# Design review: a minibinder against dihydrofolate reductase

The target is dihydrofolate reductase from Chitinophaga niabensis.

Target sequence: MRKVVLNLAISLDGLIEGPNGELDWLVRDESVSYADVLQEILADKDIIFYGRKSYEKWGNVQPEKDADASLKEAYKLLHSKKKYVFSKTVKGDDTNAVFISSNIKERVEEIKQQPGRDIWLYGGSNLITTFLNLNLIDVFRLAVHPVVLGQGKPLFKDIKDRHKLKLLDVKGYYSSGIILESYALQ

Starting binder: MTLKEQNEAAMKARREQLTGEEIKKFREFKVFVMINNPDPIGDGDISNEELMLKLIELFRKMQ

Predicted structure:
Amino acid sequence: MRKVVLNLAISLDGLIEGPNGELDWLVRDESVSYADVLQEILADKDIIFYGRKSYEKWGNVQPEKDADASLKEAYKLLHSKKKYVFSKTVKGDDTNAVFISSNIKERVEEIKQQPGRDIWLYGGSNLITTFLNLNLIDVFRLAVHPVVLGQGKPLFKDIKDRHKLKLLDVKGYYSSGIILESYALQ
Amino acid sequence: MTLKEQNEAAMKARREQLTGEEIKKFREFKVFVMINNPDPIGDGDISNEELMLKLIELFRKMQ
């Protein structure tokens, strides 16, 4: 069975953005190749799930012609994945993605029953909230940045019920202060 | 010139101001943002040029 995997950064207090959409609080680790991180995220995935806005901004992003080979390989791997776009508004077929406008729970469960590797639930935050409330997220892989924002956009908003989680893995990065936490939905 | 056209010209000009070393770092920075934040930078329907400007502005702020 395919697992639906959420993978993103949060502040210590559970926020994905500052109150005006600020991202300047994110901590970069200069010792890390983010092309390599992208390939690591994608290595065990066959599928990416997007909301409409996230797909429009990131779903077809291409490297520059003179980008390094590692970066080009990362984008090639990204675009080798099957893409589903969850949108209430369907604007005709896109040769790069399958659009889903209804029956989200049933459609996702059908996809999960197919053989293959896991699913990257990319986002945005509205799609993540929908999946949380439908119990469709199997794994939470969270990069906790060492920042308390106090106000901002929460990752976990409008959640109907408590969710119990089981720890899968934890890794600390002393150079950046980031803790990478992985949890399974129980 | 419309406000939209002025914004597009400003975005293009700022993108062209990156040095060779900044361009290499900026390419990695775009992947960093993509991995870490699933929401679109700037709410609503922004053009690819507006996205690029917002990413360049964020990149420079975080240097």

All structures and binding outcomes here come from computed models of the complex, not from measurements.

## Round 1: N36W+L55F

N36W+L55F is predicted to be harmful, so the starting design stays. In binder helix 2, W36 keeps the backbone hydrogen bond to target A9 but trades packing on L26 for L8 and A143. In helix 3, F55 meets target W58 as the leucine did. Added bulk may fit poorly, but neither mutation can be singled out.

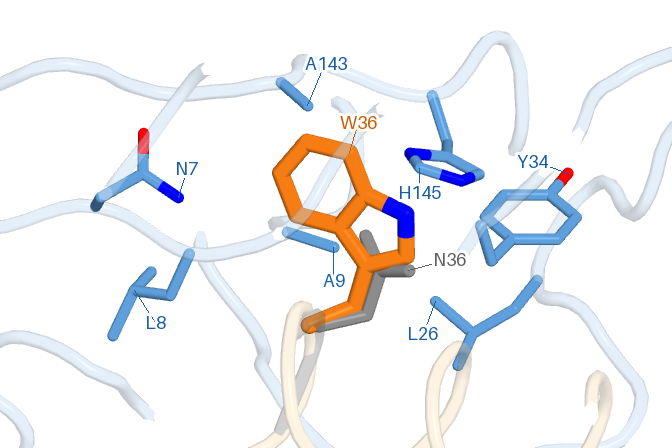
N36W near target L8, A9, L26 and A143, with the old side chain gray, the new one orange and target residues blue. The close-ups each come from a single predicted structure, whose polar contacts are dashed; some don't hold up in repeat predictions, and the text doesn't count them.

## Round 2: F32V

F32V is computed to be unfavorable and is dropped. From helix 2, binder F32 lies against target L26, V27, R28 and Y34, whereas valine reaches only L26 and Y34. Covering this patch probably takes a broad side chain.

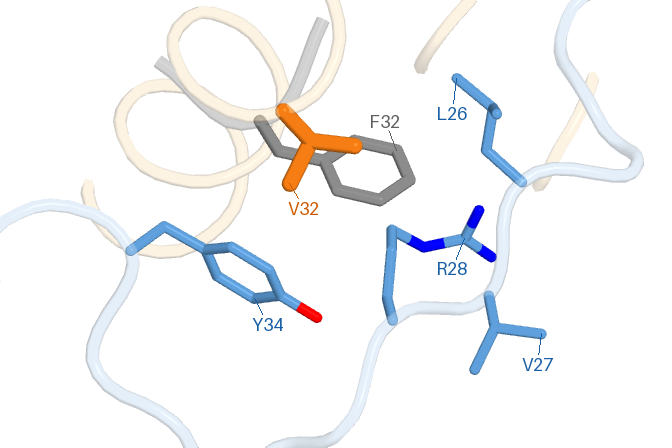
F32V beside target L26, V27, R28 and Y34.

## Round 3: F29M

F29M makes the design much less likely to bind, by the model, and is discarded. The binder's helix 2 phenylalanine rests on target R28, which methionine only grazes. The salt bridge from binder R27 to target E64 also disappears. A flat aromatic face pairs well with arginine, and a flexible thioether may be a poor substitute.

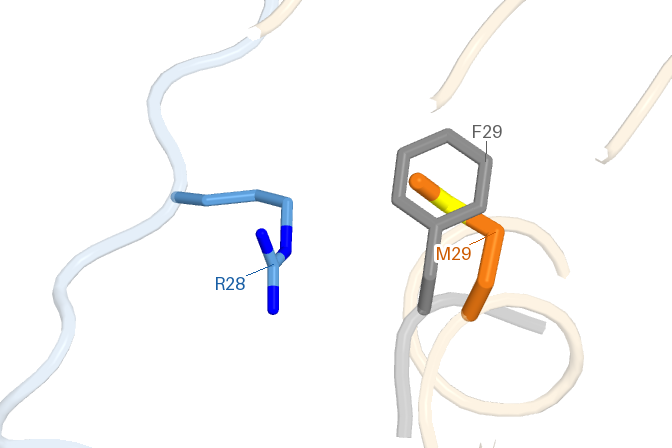
F29M next to target R28.

## Round 4: D39R+P40K+G44L+M62A

D39R+P40K+G44L+M62A is predicted to be very harmful and is not kept. In the binder loop, D39 forms a salt bridge with target K153 and P40 lies against target K53 and K57, while M62 in helix 3 touches target D24 and L26. The variant cannot be placed reliably, so its contacts are unknown. Repulsion between its new positive charges and the target lysines is one possible cause.

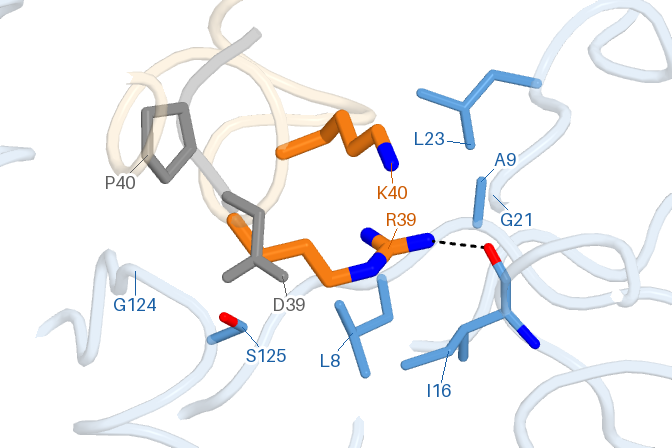
D39R+P40K with target I16, L23, G124 and S125.

## Round 5: G42A+I46V

G42A+I46V is predicted to be harmless but brings no gain, leaving the starting design in place. Binder loop position 42 loses its backbone hydrogen bond to target K57, while position 46 switches from packing against that lysine to bonding with it through the backbone. The changes may offset each other.

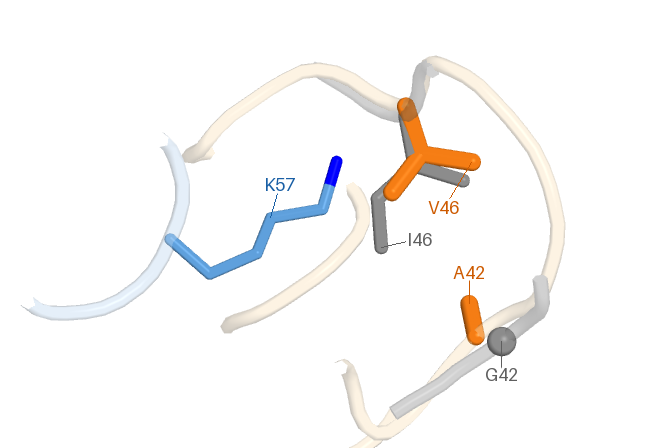
G42A+I46V around target K57.

## Round 6: R27F+F29Y+D39N+M62Q

R27F+F29Y+D39N+M62Q is computed to be strongly unfavorable and is set aside. It removes the charges that pair binder R27 with target E64 and D66, and binder D39 with target K153. It also alters the ring facing target R28 and the methionine beside target L26. No dependable pose emerges to show which change matters.

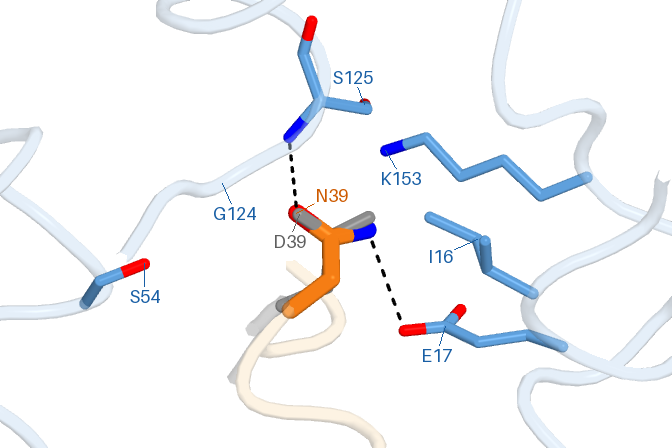
D39N among target E17, G124, S125 and K153.

## Round 7: I35P+D39S+I46N+L51F

With I35P+D39S+I46N+L51F, the design is much less likely to bind, by the model, and the starting sequence stands. Binder I35 ordinarily sits against target Y34, V37, L38 and I41. Proline could both shrink that hydrophobic contact and distort helix 2. However, the variant's placement is uncertain, and the other mutations, at positions facing target S125 and K57, may contribute.

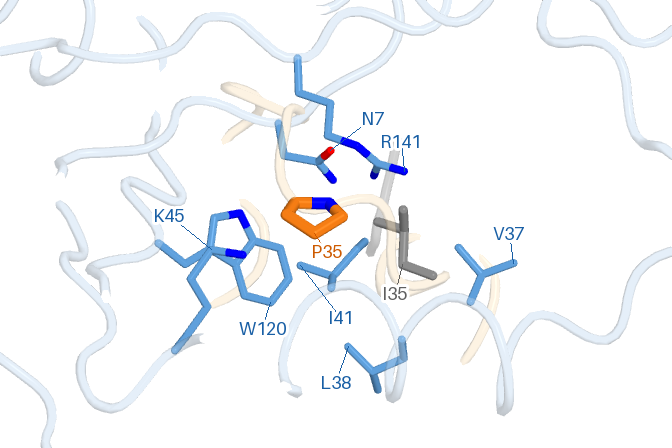
I35P laid onto the earlier design's pose, near target V37, L38 and I41.

## Round 8: E28S+P40F+I41T+L58Y

E28S+P40F+I41T+L58Y is predicted to be harmful and is rejected. Binder S28 loses the glutamate's hydrogen bonds to the target backbone at Y34 and A35. In the binder loop, F40 gives up packing on target K53 and K57, and T41 leaves target L23. Binder Y58 adds hydrogen bonds to the backbone of target L23 and D24, apparently too little to compensate.

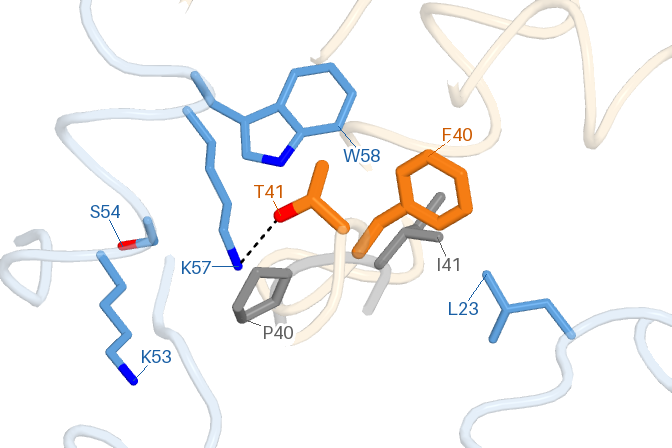
P40F+I41T with target L23, K53 and K57.

## Round 9: F29D+K61D

F29D+K61D is computed to be highly unfavorable and is not carried forward. It removes the binder ring that rests on target R28, and puts an acid in place of the helix 3 lysine paired with target D24. Lost packing and charge repulsion are both plausible, though there is no trustworthy pose to confirm either.

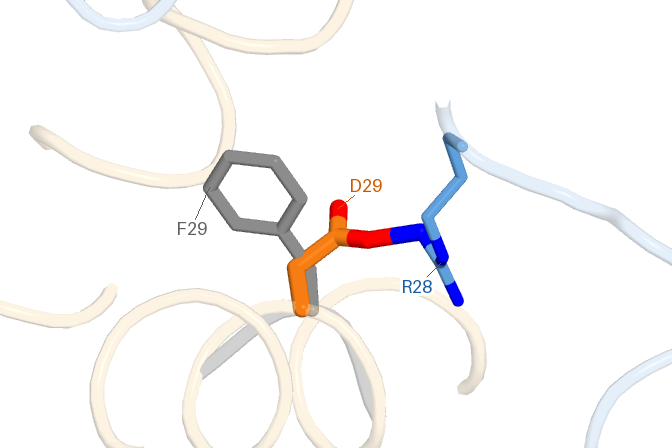
F29D beside target R28.

## Round 10: N36W+P38Y

N36W+P38Y leaves the design about as likely to bind, by the model, so the start remains the best design so far. Binder W36 packs along target N7, L8, A9 and A143 but loses the backbone hydrogen bond to A9. Binder Y38 leaves the proline's site at target Y122, G123 and G124, bonds to the A9 backbone and touches I16, E17, L23 and L26. These contacts may balance the losses.

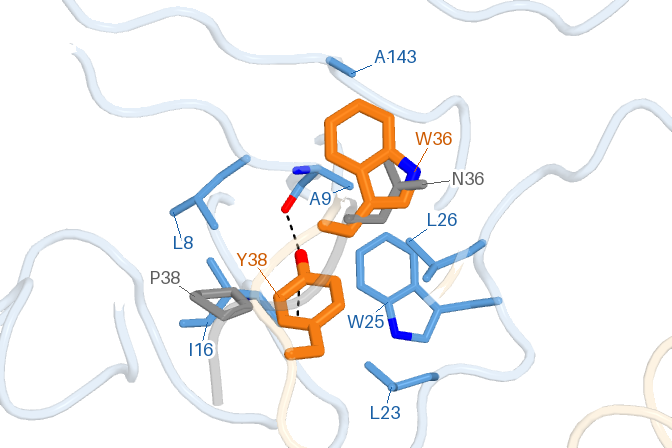
N36W+P38Y among target L8, A9, I16, L23, L26 and A143.

## Round 11: R27E

R27E is predicted to be helpful and gives the best design so far. This helix 2 position surrenders its salt bridges to target E64 and D66. The glutamate instead hydrogen bonds to the target backbone at E64 and lies against P63, E64 and L71.

Charge alone would argue against an acid here. However, binder R15 gains a salt bridge to target E64, binder I23 packs against the same residue, and binder L3 reaches target E56. The benefit may therefore be indirect, coming partly from closer engagement of helix 1.

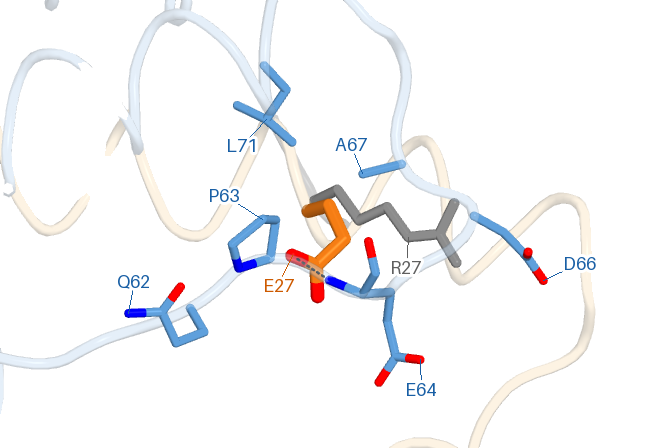
R27E beside target P63, E64, D66 and L71.

## Round 12: K30Q+N36Q

Added to R27E, K30Q+N36Q is computed to be favorable, and both mutations are kept. In helix 2, binder K30 contacts target W58, V61 and Q62, whereas Q30 only brushes W58. Binder Q36 preserves the backbone bond to target A9 and the packing on A9 and L26. Binder E28 regains a hydrogen bond to target A35 but loses some packing. These contacts do not clearly explain the gain.

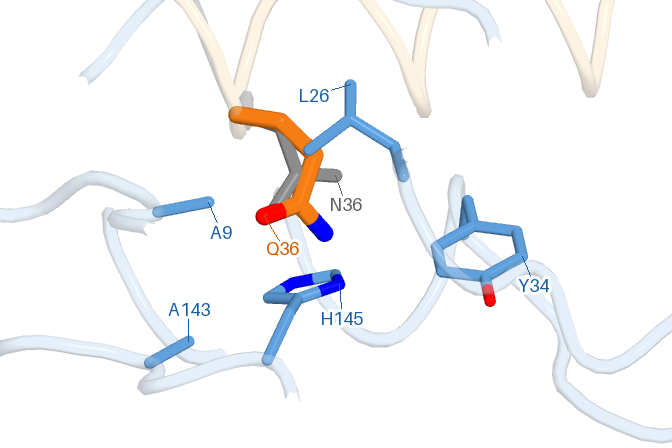
N36Q near target A9, L26 and Y34.

## Round 13: M34I+Q36R+D39E+L58Y

M34I+Q36R+D39E+L58Y is predicted to be severely harmful, so the round 12 design stays. Binder M34, in helix 2, normally fits among target L38, W58, L78 and Y122. A branched isoleucine may suit that pocket poorly, and binder R36 would bring charge toward nonpolar target A9 and L26. Both ideas are tentative, since the mutations come as a group and yield no reliable pose.

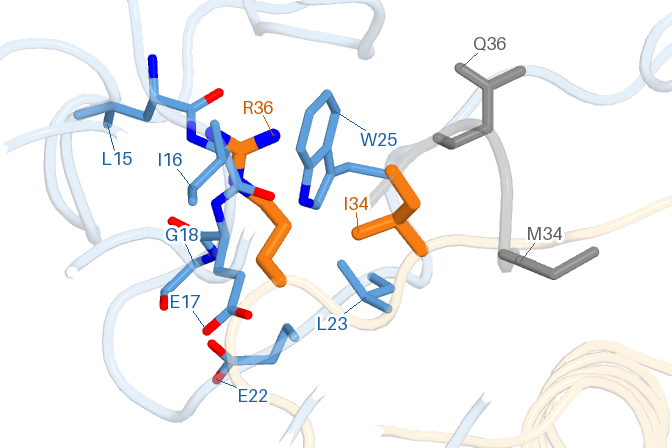
M34I+Q36R laid onto the earlier design's pose, with target I16, E17, L23 and W25.

## Round 14: M11K+R14M+L51F+K61I

M11K+R14M+L51F+K61I makes the design more likely to bind, by the model, and all four are carried forward. In helix 1, binder K11 turns a glancing contact into a salt bridge with target E64 and a hydrogen bond to the Q62 backbone. Binder M14 loses the arginine's bridge to target E64 but still packs there.

In helix 3, F51 extends the leucine's contact with target K57 to W58, while I61 gives up the salt bridge to target D24. A better placed charge and added aromatic packing may outweigh the losses, though no mutation is tested alone.

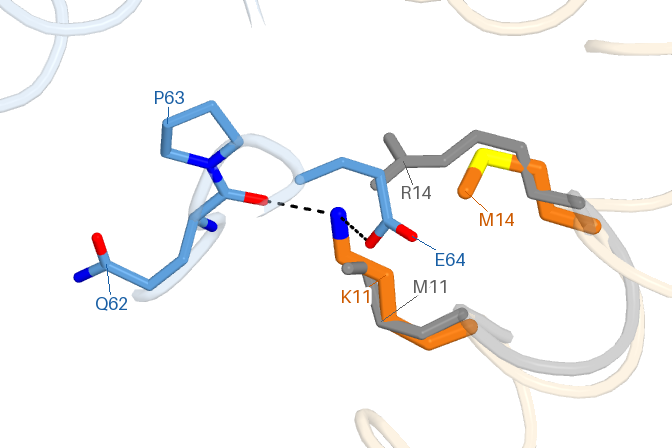
M11K+R14M facing target Q62, P63 and E64.

## Round 15: T2S+I41L

T2S+I41L is computed to be neutral and is not adopted. Binder position 2, near the N-terminus, makes no lasting target contact with either side chain. Binder L41 touches target L23 just as isoleucine does, suggesting that either hydrophobic shape serves.

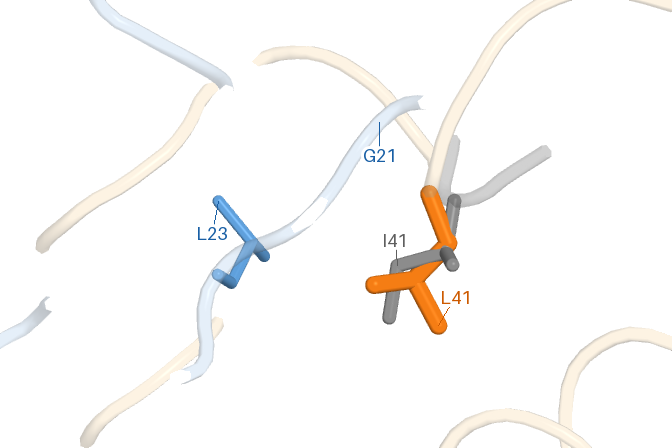
I41L near target G21 and L23.

## Round 16: V31Q+D39N

V31Q+D39N is predicted to be harmless, without displacing the best design so far. In helix 2, binder Q31 keeps target L38 and Y75, leaves Y34, and adds L71 and a hydrogen bond to the A35 backbone. Binder N39 retains a hydrogen bond to target S125, losing both the salt bridge to K153 and the like-charge approach to E17. Those effects may cancel, and the charge at binder position 39 appears dispensable in this setting.

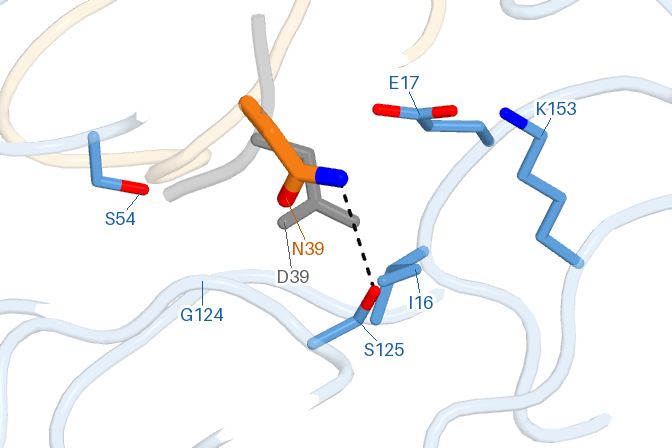
D39N with target E17, S125 and K153.

## The resulting design and what the predictions favor

The best design overall comes from round 14 and carries M11K+R14M+R27E+K30Q+N36Q+L51F+K61I. By the model, it is much more likely to bind than the start, and its interface is predicted with confidence.

Final binder: MTLKEQNEAAKKAMREQLTGEEIKKFEEFQVFVMIQNPDPIGDGDISNEEFMLKLIELFRIMQ

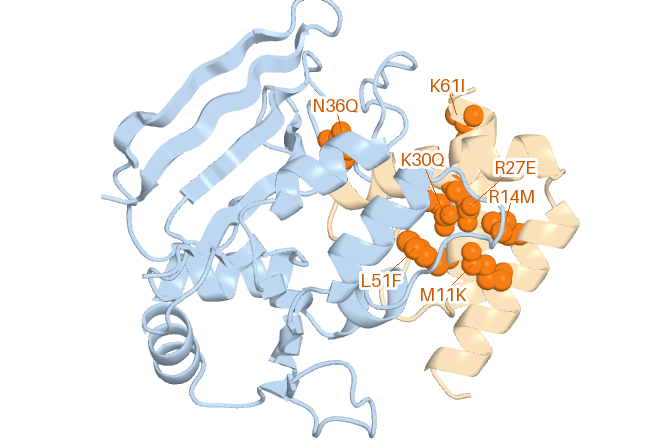
The whole final complex, with the target pale blue, the binder pale orange and side chains that differ from the start as orange spheres.

The predictions favor a hydrophobic face on binder helix 2. The clearest evidence is for aromatic rings at F29, against target R28, and F32, across target L26 to R28 and Y34. Binder M34 and I35 pack around target L38, though neither is tested alone. Glutamine is accepted at binder position 36, whose backbone bonds to target A9.

Near target E64, the models prefer glutamate to arginine at binder position 27, with positive charge supplied by K11 and R15 in helix 1. In helix 3, hydrophobic F51 and L55 cover target W58, and L58 meets target L23. The favored binder loop keeps P38 and P40, a small hydrogen-bonding residue at 39 for target S125, and isoleucine or leucine at 41.

The predictions argue against removing the rings at binder positions 29 and 32. With less certainty, because the evidence comes from combined mutations, they also discourage proline at 35, isoleucine at 34, and positive charge at 36, 39 or 40.